A glutamine on a surface helix of the target, uroporphyrinogen-III C-methyltransferase from Cytophagales, meets two loops of a 120-residue nanobody. Beside it lie a leucine, a stretch rich in glutamate and the edge of a strand. All structures and outcomes here are computed from models of the interface, not measured.

Target sequence: MNSPKLTLVGAGPGDPELITLKAIKALKSADVVLYDHLASQDLLEYAETAELVYVGKRGHKRGISQEQINELIVEKAFEKGHVVRLKGGDPFVFGRGVEEINFVTERGIPASYIPGVSSVNSIGLSGIPLTDRNSADGYWVITGHKKDGSLSSDIALASQSNSTLVILMGMSKLAEIEAIFSSQERTNVPVAIIQHVSTQNEKLAIGTVGSLVALAEENELTNPAVIVIGEVVNALKNGFGEALKEQISIYQRVA

Starting nanobody: QVQLQESGGGLVQAGGSLRLSCAASGSTDGINIMGWYRQAPGKQRELVAHSFISGKTGYADSVKGRFTISRDNAKNTVYLQMNSLKPEDTAVYYCNAKQFPSSYTVYDYWGQGTQVTVSS

Modelled complex:
Amino acid sequence: MNSPKLTLVGAGPGDPELITLKAIKALKSADVVLYDHLASQDLLEYAETAELVYVGKRGHKRGISQEQINELIVEKAFEKGHVVRLKGGDPFVFGRGVEEINFVTERGIPASYIPGVSSVNSIGLSGIPLTDRNSADGYWVITGHKKDGSLSSDIALASQSNSTLVILMGMSKLAEIEAIFSSQERTNVPVAIIQHVSTQNEKLAIGTVGSLVALAEENELTNPAVIVIGEVVNALKNGFGEALKEQISIYQRVA
Amino acid sequence: QVQLQESGGGLVQAGGSLRLSCAASGSTDGINIMGWYRQAPGKQRELVAHSFISGKTGYADSVKGRFTISRDNAKNTVYLQMNSLKPEDTAVYYCNAKQFPSSYTVYDYWGQGTQVTVSS
């Protein structure tokens, strides 16, 4: 009977080849793997001896709650030993990994964390660097809406900076984001919307933030998507950056 | 919308063999993982083996070397060849299938189970 433990594992942004060696080792040693649809199904093949437990959305039905996932982790850890919680991207980048670790450690279950490649760090695959010395002093990664559903006020602060703004979960707030930049007379700042980054289903649309709503609607972009605002969108000049973008199955640039 | 039909269970003497089969029917597109679990009386359900659509397989340590899972992807059917059976293998064996019809939809199906009894 194995000692209970939790390993919180980042699965990466979608491409199974972006999994880490530590994640592979954890999956191979797992007694139980809890996963949802955000982790590539190809990664489950590494869990040769583990029970595989799906904890996400089930067809048209809402999946189990985060509270139920937390209880299940504890239950499986005591019943089976080593639980691997396989989460899309990186568990500490808007992945609720802190909640899961705090819950199990409060109950005497040791936990560890293995980082994954975040969708934030994967935008380079779409030919868009996160930073560039000539284009950005840094970057902000901000949720598009807060727990109460409202837009994060930090977006307005970031819009005044020389930084790249990366917005996650922002597709329901496009009009508000557009209005913020328009109110500051910054409608010509480049923007990219990257749906399903790193996957074969990736869509990329590039334009200016003053036309953000139109850009999304005309290209039928939906969640999950990353919105990138800043001069970095066009920082890769002539050849290399455009070649990367043209490999994307749906790519649209609006002047 | 997927139904799983197990067959092949029964009574066998220790050291003997059985072959279980599980056929998936209905809307079977996107079934990528098929496998076998078992549950003995008074015990938790446990993994026996699983087969991925890629051809890769995995086994619980308790059955490795004795059981072989195989799969016919064209028929959406998975087989479990159980050799060198022990009384400890006595359980209800359940077929499981995981269906991924899109990147945002996952369905998880279970059969009704088939009894395997290994007598000494």

Numbering is sequential along each chain rather than by an antibody scheme. Every mutation is made in the binder, on the best design so far.

## Round 1: positions 98 and 106

CDR3 takes isoleucine in place of Lys98, which rests on target Leu52, and methionine in place of Val106, which lies against target His37 and Tyr54. The call for this pair is that predicted binding is flat, so neither is kept.

Ile98 only grazes target Tyr35, while Met106 retains target Tyr54. Contacts with target Lys80 and Pro224 also disappear, and the model does not show what offsets these losses.

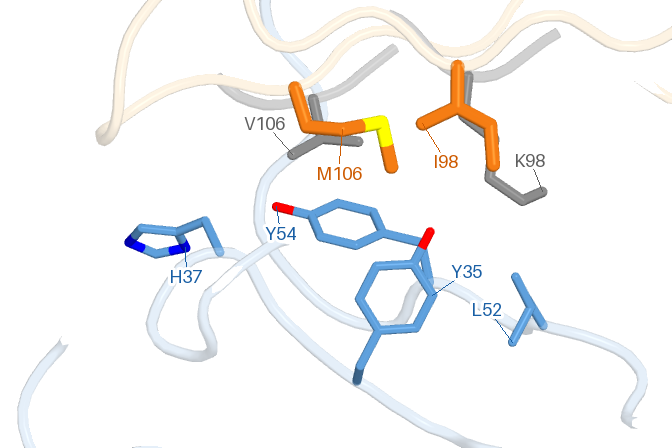
Isoleucine in place of Lys98 and methionine in place of Val106, with old side chains gray, new ones orange and target Tyr35, His37, Leu52 and Tyr54 blue. Only one of the repeated predictions is pictured each time, with dashes for its possible hydrogen bonds; the discussion ignores those that don't recur across predictions.

## Round 2: position 52

CDR2 takes leucine in place of Phe52, whose ring covers target Leu44 and Glu45. The variant's predicted affinity comes out far behind the best design so far, and Phe52 stays.

The model finds no reliable placement for this nanobody. A flat ring may cover the helix in a way that a smaller, branched side chain cannot.

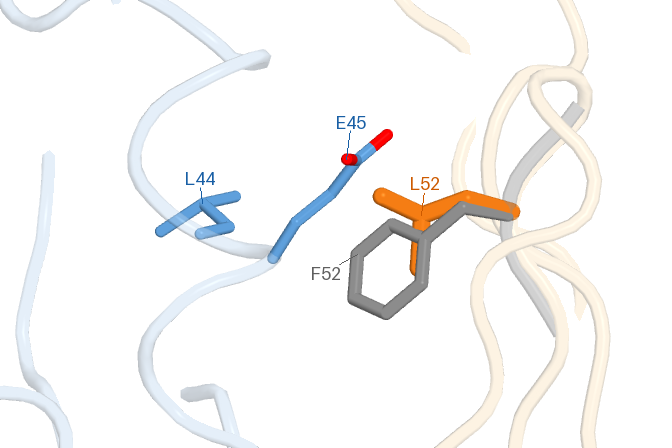
Leucine in place of Phe52, overlaid on the earlier design's pose, with target Leu44 and Glu45.

## Round 3: positions 54 and 100

Asparagine goes in place of Ser54, a CDR2 residue hydrogen-bonded to target Glu45, and valine in place of Phe100, a CDR3 residue touching target Tyr35 and Gln41. Benchmarked against the best design so far, the variant ranks far lower for predicted binding and is dropped.

No dependable complex emerges. Disturbing the serine's bond or removing the ring could be responsible, but the two cannot be separated.

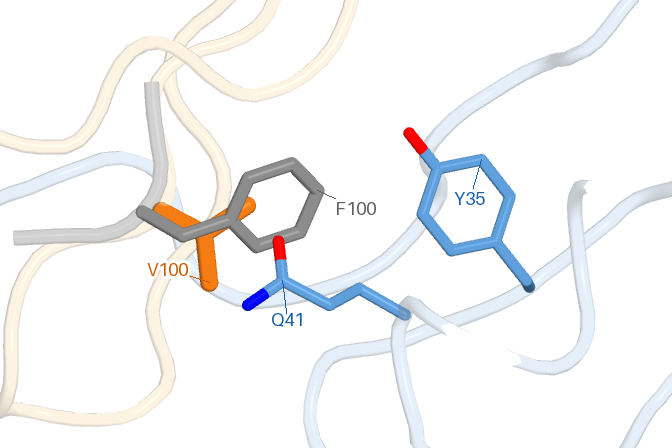
Valine in place of Phe100, overlaid on the earlier design's pose, with target Tyr35 and Gln41.

## Round 4: positions 103 and 106

CDR3 takes proline in place of Ser103, which brushes target His37, and alanine in place of Val106, which contacts target His37 and Tyr54. This variant is expected to bind the target better, and both mutations carry forward.

Pro103 still only brushes target His37, and Ala106 keeps target Tyr54, so contacts do not explain the gain. Proline restricts the backbone and might steady the loop, though neither mutation is tested alone.

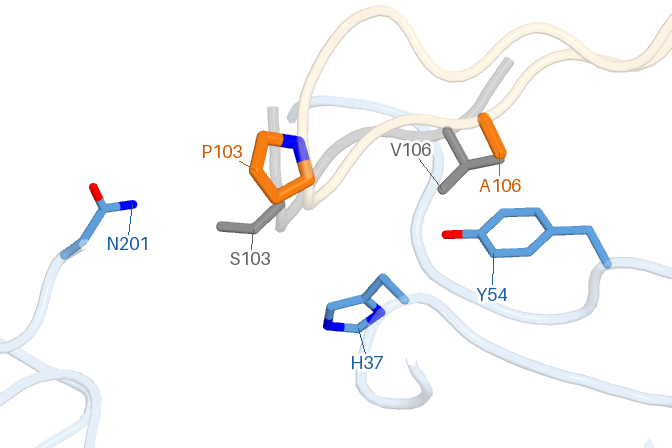
Proline in place of Ser103 and alanine in place of Val106, with target His37, Tyr54 and Asn201.

## Round 5: positions 33 and 98

Leucine goes in place of Ile33, which meets target Leu44 from CDR1, and valine in place of Lys98, which now both touches target Leu52 and hydrogen-bonds to its backbone. Modelled binding is far weaker than that of the best design so far, and the pair is discarded.

The nanobody's position becomes uncertain. Valine cannot make the lysine's bond, but the round 1 variant lost that lysine without a net penalty, so the altered shape at position 33 may matter.

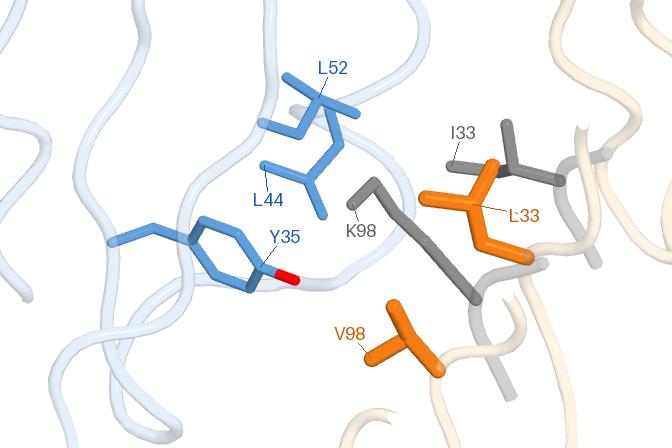
Leucine in place of Ile33 and valine in place of Lys98, with target Tyr35, Leu44 and Leu52.

## Round 6: positions 58 and 105

CDR2 takes tyrosine in place of Gly58, which skims target Glu48, and CDR3 takes asparagine in place of Thr105, which has no consistent target contact. Here the call is that predicted binding is sharply down, so neither stays.

The model settles on no trustworthy arrangement. A large ring may not fit where glycine sits, although the asparagine could also contribute.

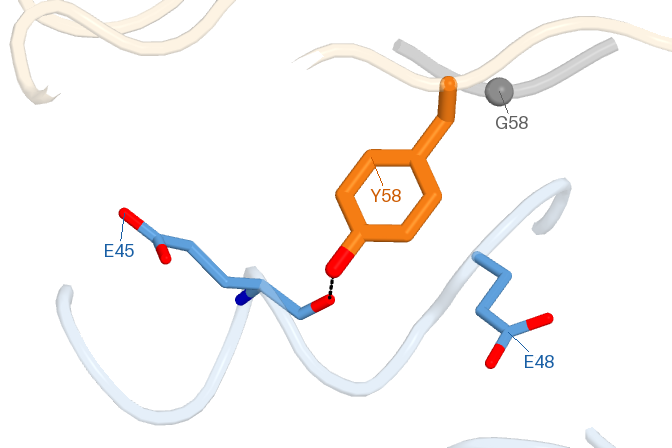
Tyrosine in place of Gly58, with target Glu45 and Glu48.

## Round 7: positions 57 and 100

Lysine goes in place of Thr57, a CDR2 residue just reaching target Glu48, and isoleucine in place of Phe100, which leans on target Tyr35 and Gln41. Set against the best design so far, computed affinity comes out behind, and both are dropped.

Lys57 finds no lasting partner, and Ile100 keeps target Gln41 but loses target Tyr35. That lost packing is a plausible cause, but is not isolated.

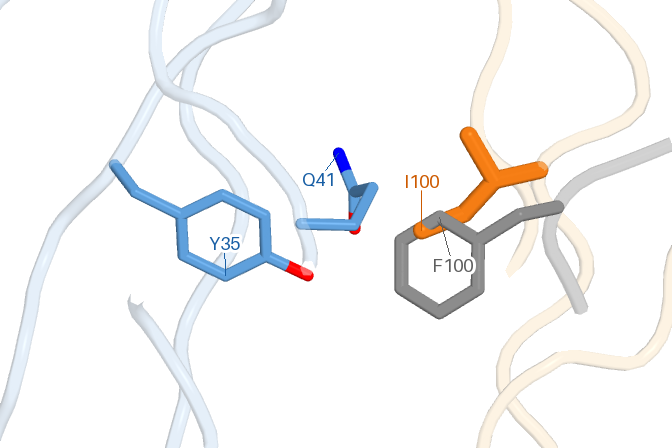
Isoleucine in place of Phe100, with target Tyr35 and Gln41.

## Round 8: positions 100 and 105

CDR3 takes tryptophan in place of Phe100, the ring against target Tyr35 and Gln41, and isoleucine in place of Thr105, which lacks a regular target partner. The variant ranks higher for predicted binding and becomes the best design so far.

Trp100 keeps the old contacts and also reaches target Leu44, while Ile105 remains unengaged. Wider coverage of the helix may help, though an indirect effect of Ile105 is possible.

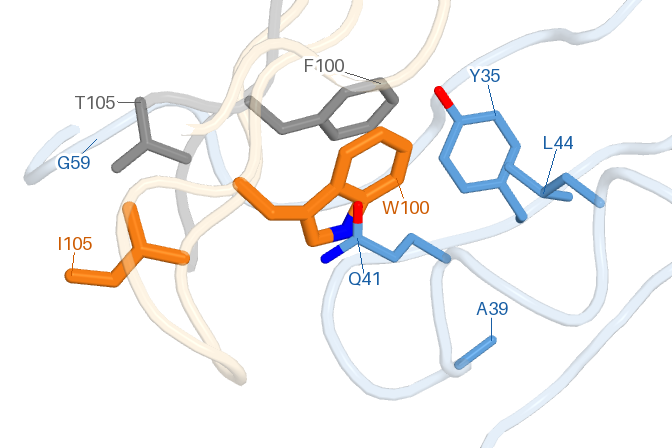
Tryptophan in place of Phe100 and isoleucine in place of Thr105, with target Tyr35, Gln41, Leu44 and Gly59.

## Round 9: position 104

CDR3 takes phenylalanine in place of Tyr104, which lies on target His196 and Thr199. Modelled binding is on par with that of the best design so far, so tyrosine stays.

Phe104 holds those contacts and adds target Leu38 and Pro224. The hydroxyl therefore seems dispensable among these target loops, at least in this design.

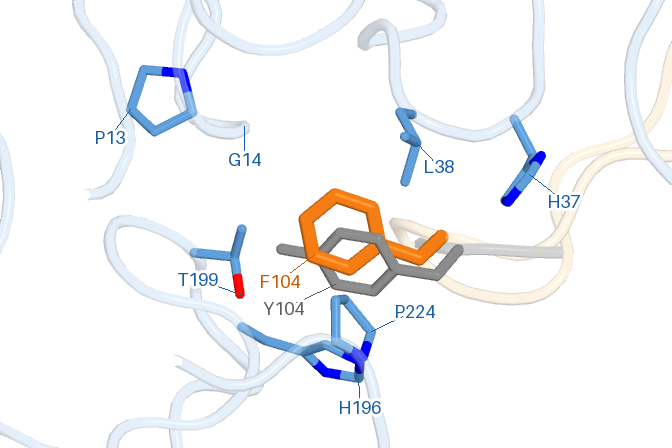
Phenylalanine in place of Tyr104, with target Leu38, His196, Thr199 and Pro224.

## Round 10: position 50

CDR2 takes leucine in place of His50, which hydrogen-bonds to the backbone of target Ala50 and touches target Leu52. The variant is predicted to bind the target far worse and is set aside.

Leu50 still touches target Leu52, but its side chain cannot hydrogen-bond, and binder Tyr37 in the framework loses its bond to the backbone of target Leu52. This strand edge appears to need polar partners as well as packing.

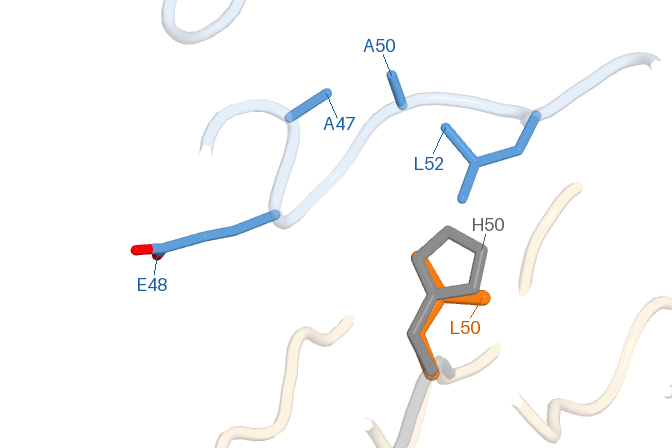
Leucine in place of His50, with target Ala50 and Leu52.

## Round 11: positions 56 and 59

CDR2 takes histidine in place of Lys56 and leucine in place of Tyr59. The lysine bonds to the backbone of target Glu45 and forms a salt bridge with target Glu48, while the tyrosine grazes target Glu48 and Thr49. The call is that predicted binding is flat, and neither is adopted.

His56 touches both glutamates and hydrogen-bonds to target Glu48, Leu59 remains peripheral, and binder Arg45 gains a backbone hydrogen bond with target Lys80. The new polar contacts may compensate for the old.

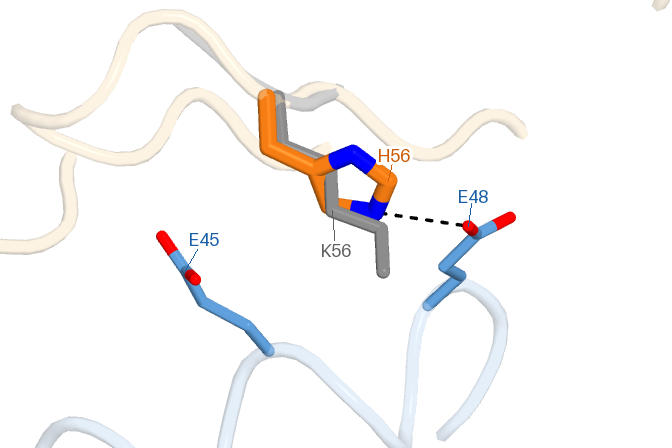
Histidine in place of Lys56, with target Glu45 and Glu48.

## Round 12: position 100

Glutamine goes in place of Trp100, which spans target Tyr35, Gln41 and Leu44. Predicted affinity comes out ahead of the best design so far, and the mutation carries forward.

Gln100 lies against target Gln41 and hydrogen-bonds to its backbone. Binder Gln99 gains a backbone hydrogen bond with the same residue, while binder Phe52 reaches target Glu48 and binder Pro103 reaches target Thr199. A slim amide may let the loop seat better, trading ring contact for hydrogen bonds.

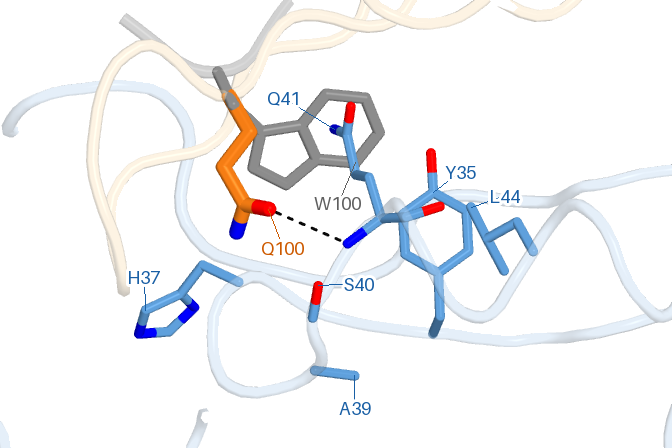
Glutamine in place of Trp100, with target Tyr35, Gln41 and Leu44.

## Round 13: positions 33 and 56

Phenylalanine goes in place of Ile33, which rests on target Leu44, and isoleucine in place of Lys56, partner to target Glu48 and the backbone of target Glu45. Against the best design so far, the variant ranks far lower for computed binding and is dropped.

Its docking is too uncertain to read. Crowding at position 33 or a nonpolar side chain beside the glutamates could each be the cause.

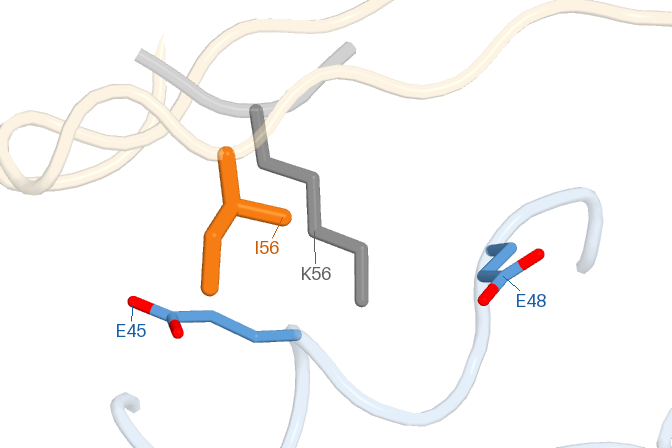
Isoleucine in place of Lys56, with target Glu45 and Glu48.

## Round 14: position 100

Tyrosine goes in place of Gln100, which touches target Gln41 and bonds to its backbone. The variant is expected to bind far worse, so glutamine stays.

Tyr100 contacts target Tyr35 and Gln41 and hydrogen-bonds to the former, but the backbone bond is gone. Binder Asn32 and Tyr37 lose their bonds to target Gln41 and Leu52 respectively, and binder Phe52 leaves target Glu48. Since other rings fit here earlier, the likely cost lies in these lost interactions more than in size alone.

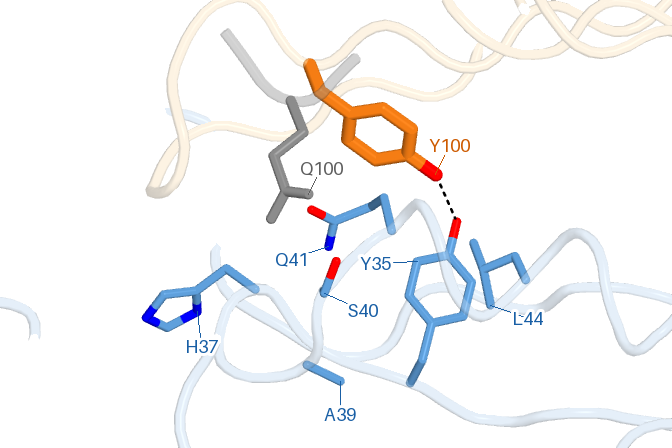
Tyrosine in place of Gln100, with target Tyr35, Gln41 and Leu44.

## Round 15: positions 32 and 50

CDR1 takes leucine in place of Asn32, which hydrogen-bonds to target Gln41, and CDR2 takes arginine in place of His50, which engages target Leu52 and the backbone of target Ala50. Modelled binding is far weaker than that of the best design so far, and neither is kept.

Leu32 touches target Gln41 without bonding, while Arg50 bonds to the backbone of target Ala47, Glu48 and Ala50. The nanobody shifts, gaining some CDR3 contacts but losing those of its Ile33 with target Leu44, its Tyr37 with target Leu52 and its Phe52 with target Glu48. The new bonds apparently cannot repay that displacement, which either mutation might cause.

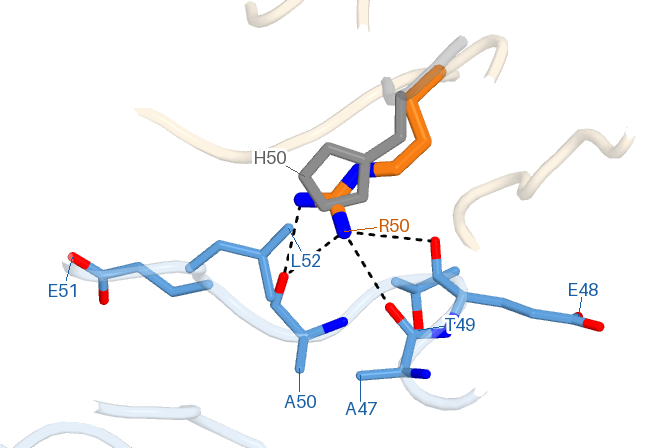
Arginine in place of His50, with target Ala47, Glu48, Ala50 and Leu52.

## The resulting design

The best design overall comes from round 12 and is predicted to bind far better than the start, with a confidently modelled interface. It has glutamine in place of Phe100, proline in place of Ser103, isoleucine in place of Thr105 and alanine in place of Val106.

Final nanobody: QVQLQESGGGLVQAGGSLRLSCAASGSTDGINIMGWYRQAPGKQRELVAHSFISGKTGYADSVKGRFTISRDNAKNTVYLQMNSLKPEDTAVYYCNAKQQPSPYIAYDYWGQGTQVTVSS

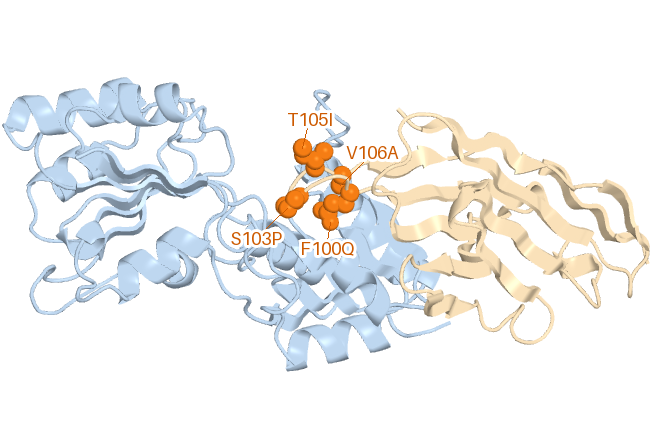
The whole final complex, with the target pale blue, the binder pale orange and side chains that differ from the start as orange spheres.

## What the target wants

The predictions favor well-placed hydrogen bonds. Binder Asn32, Gln99 and Gln100 gather around target Gln41, with glutamine preferred to tryptophan or tyrosine at position 100. Binder Tyr37, His50 and Lys98 meet the backbone at target Ala50 and Leu52. Target Glu45 and Glu48 appear to suit a ring at binder position 52 and hydrogen-bond donors at 54 and 56.

For packing, the models favor keeping binder Ile33 on target Leu44 and accept tyrosine or phenylalanine at position 104. Binder Pro103 and Ala106 are supported only as a pair.

The predictions argue against leucine at binder position 50 or 52, and against gaining hydrogen bonds at the expense of the surrounding contacts. With less certainty, because these mutations came in pairs, they also discourage valine or isoleucine at 100, a nonpolar residue at 32 or 56, and bulk at 58.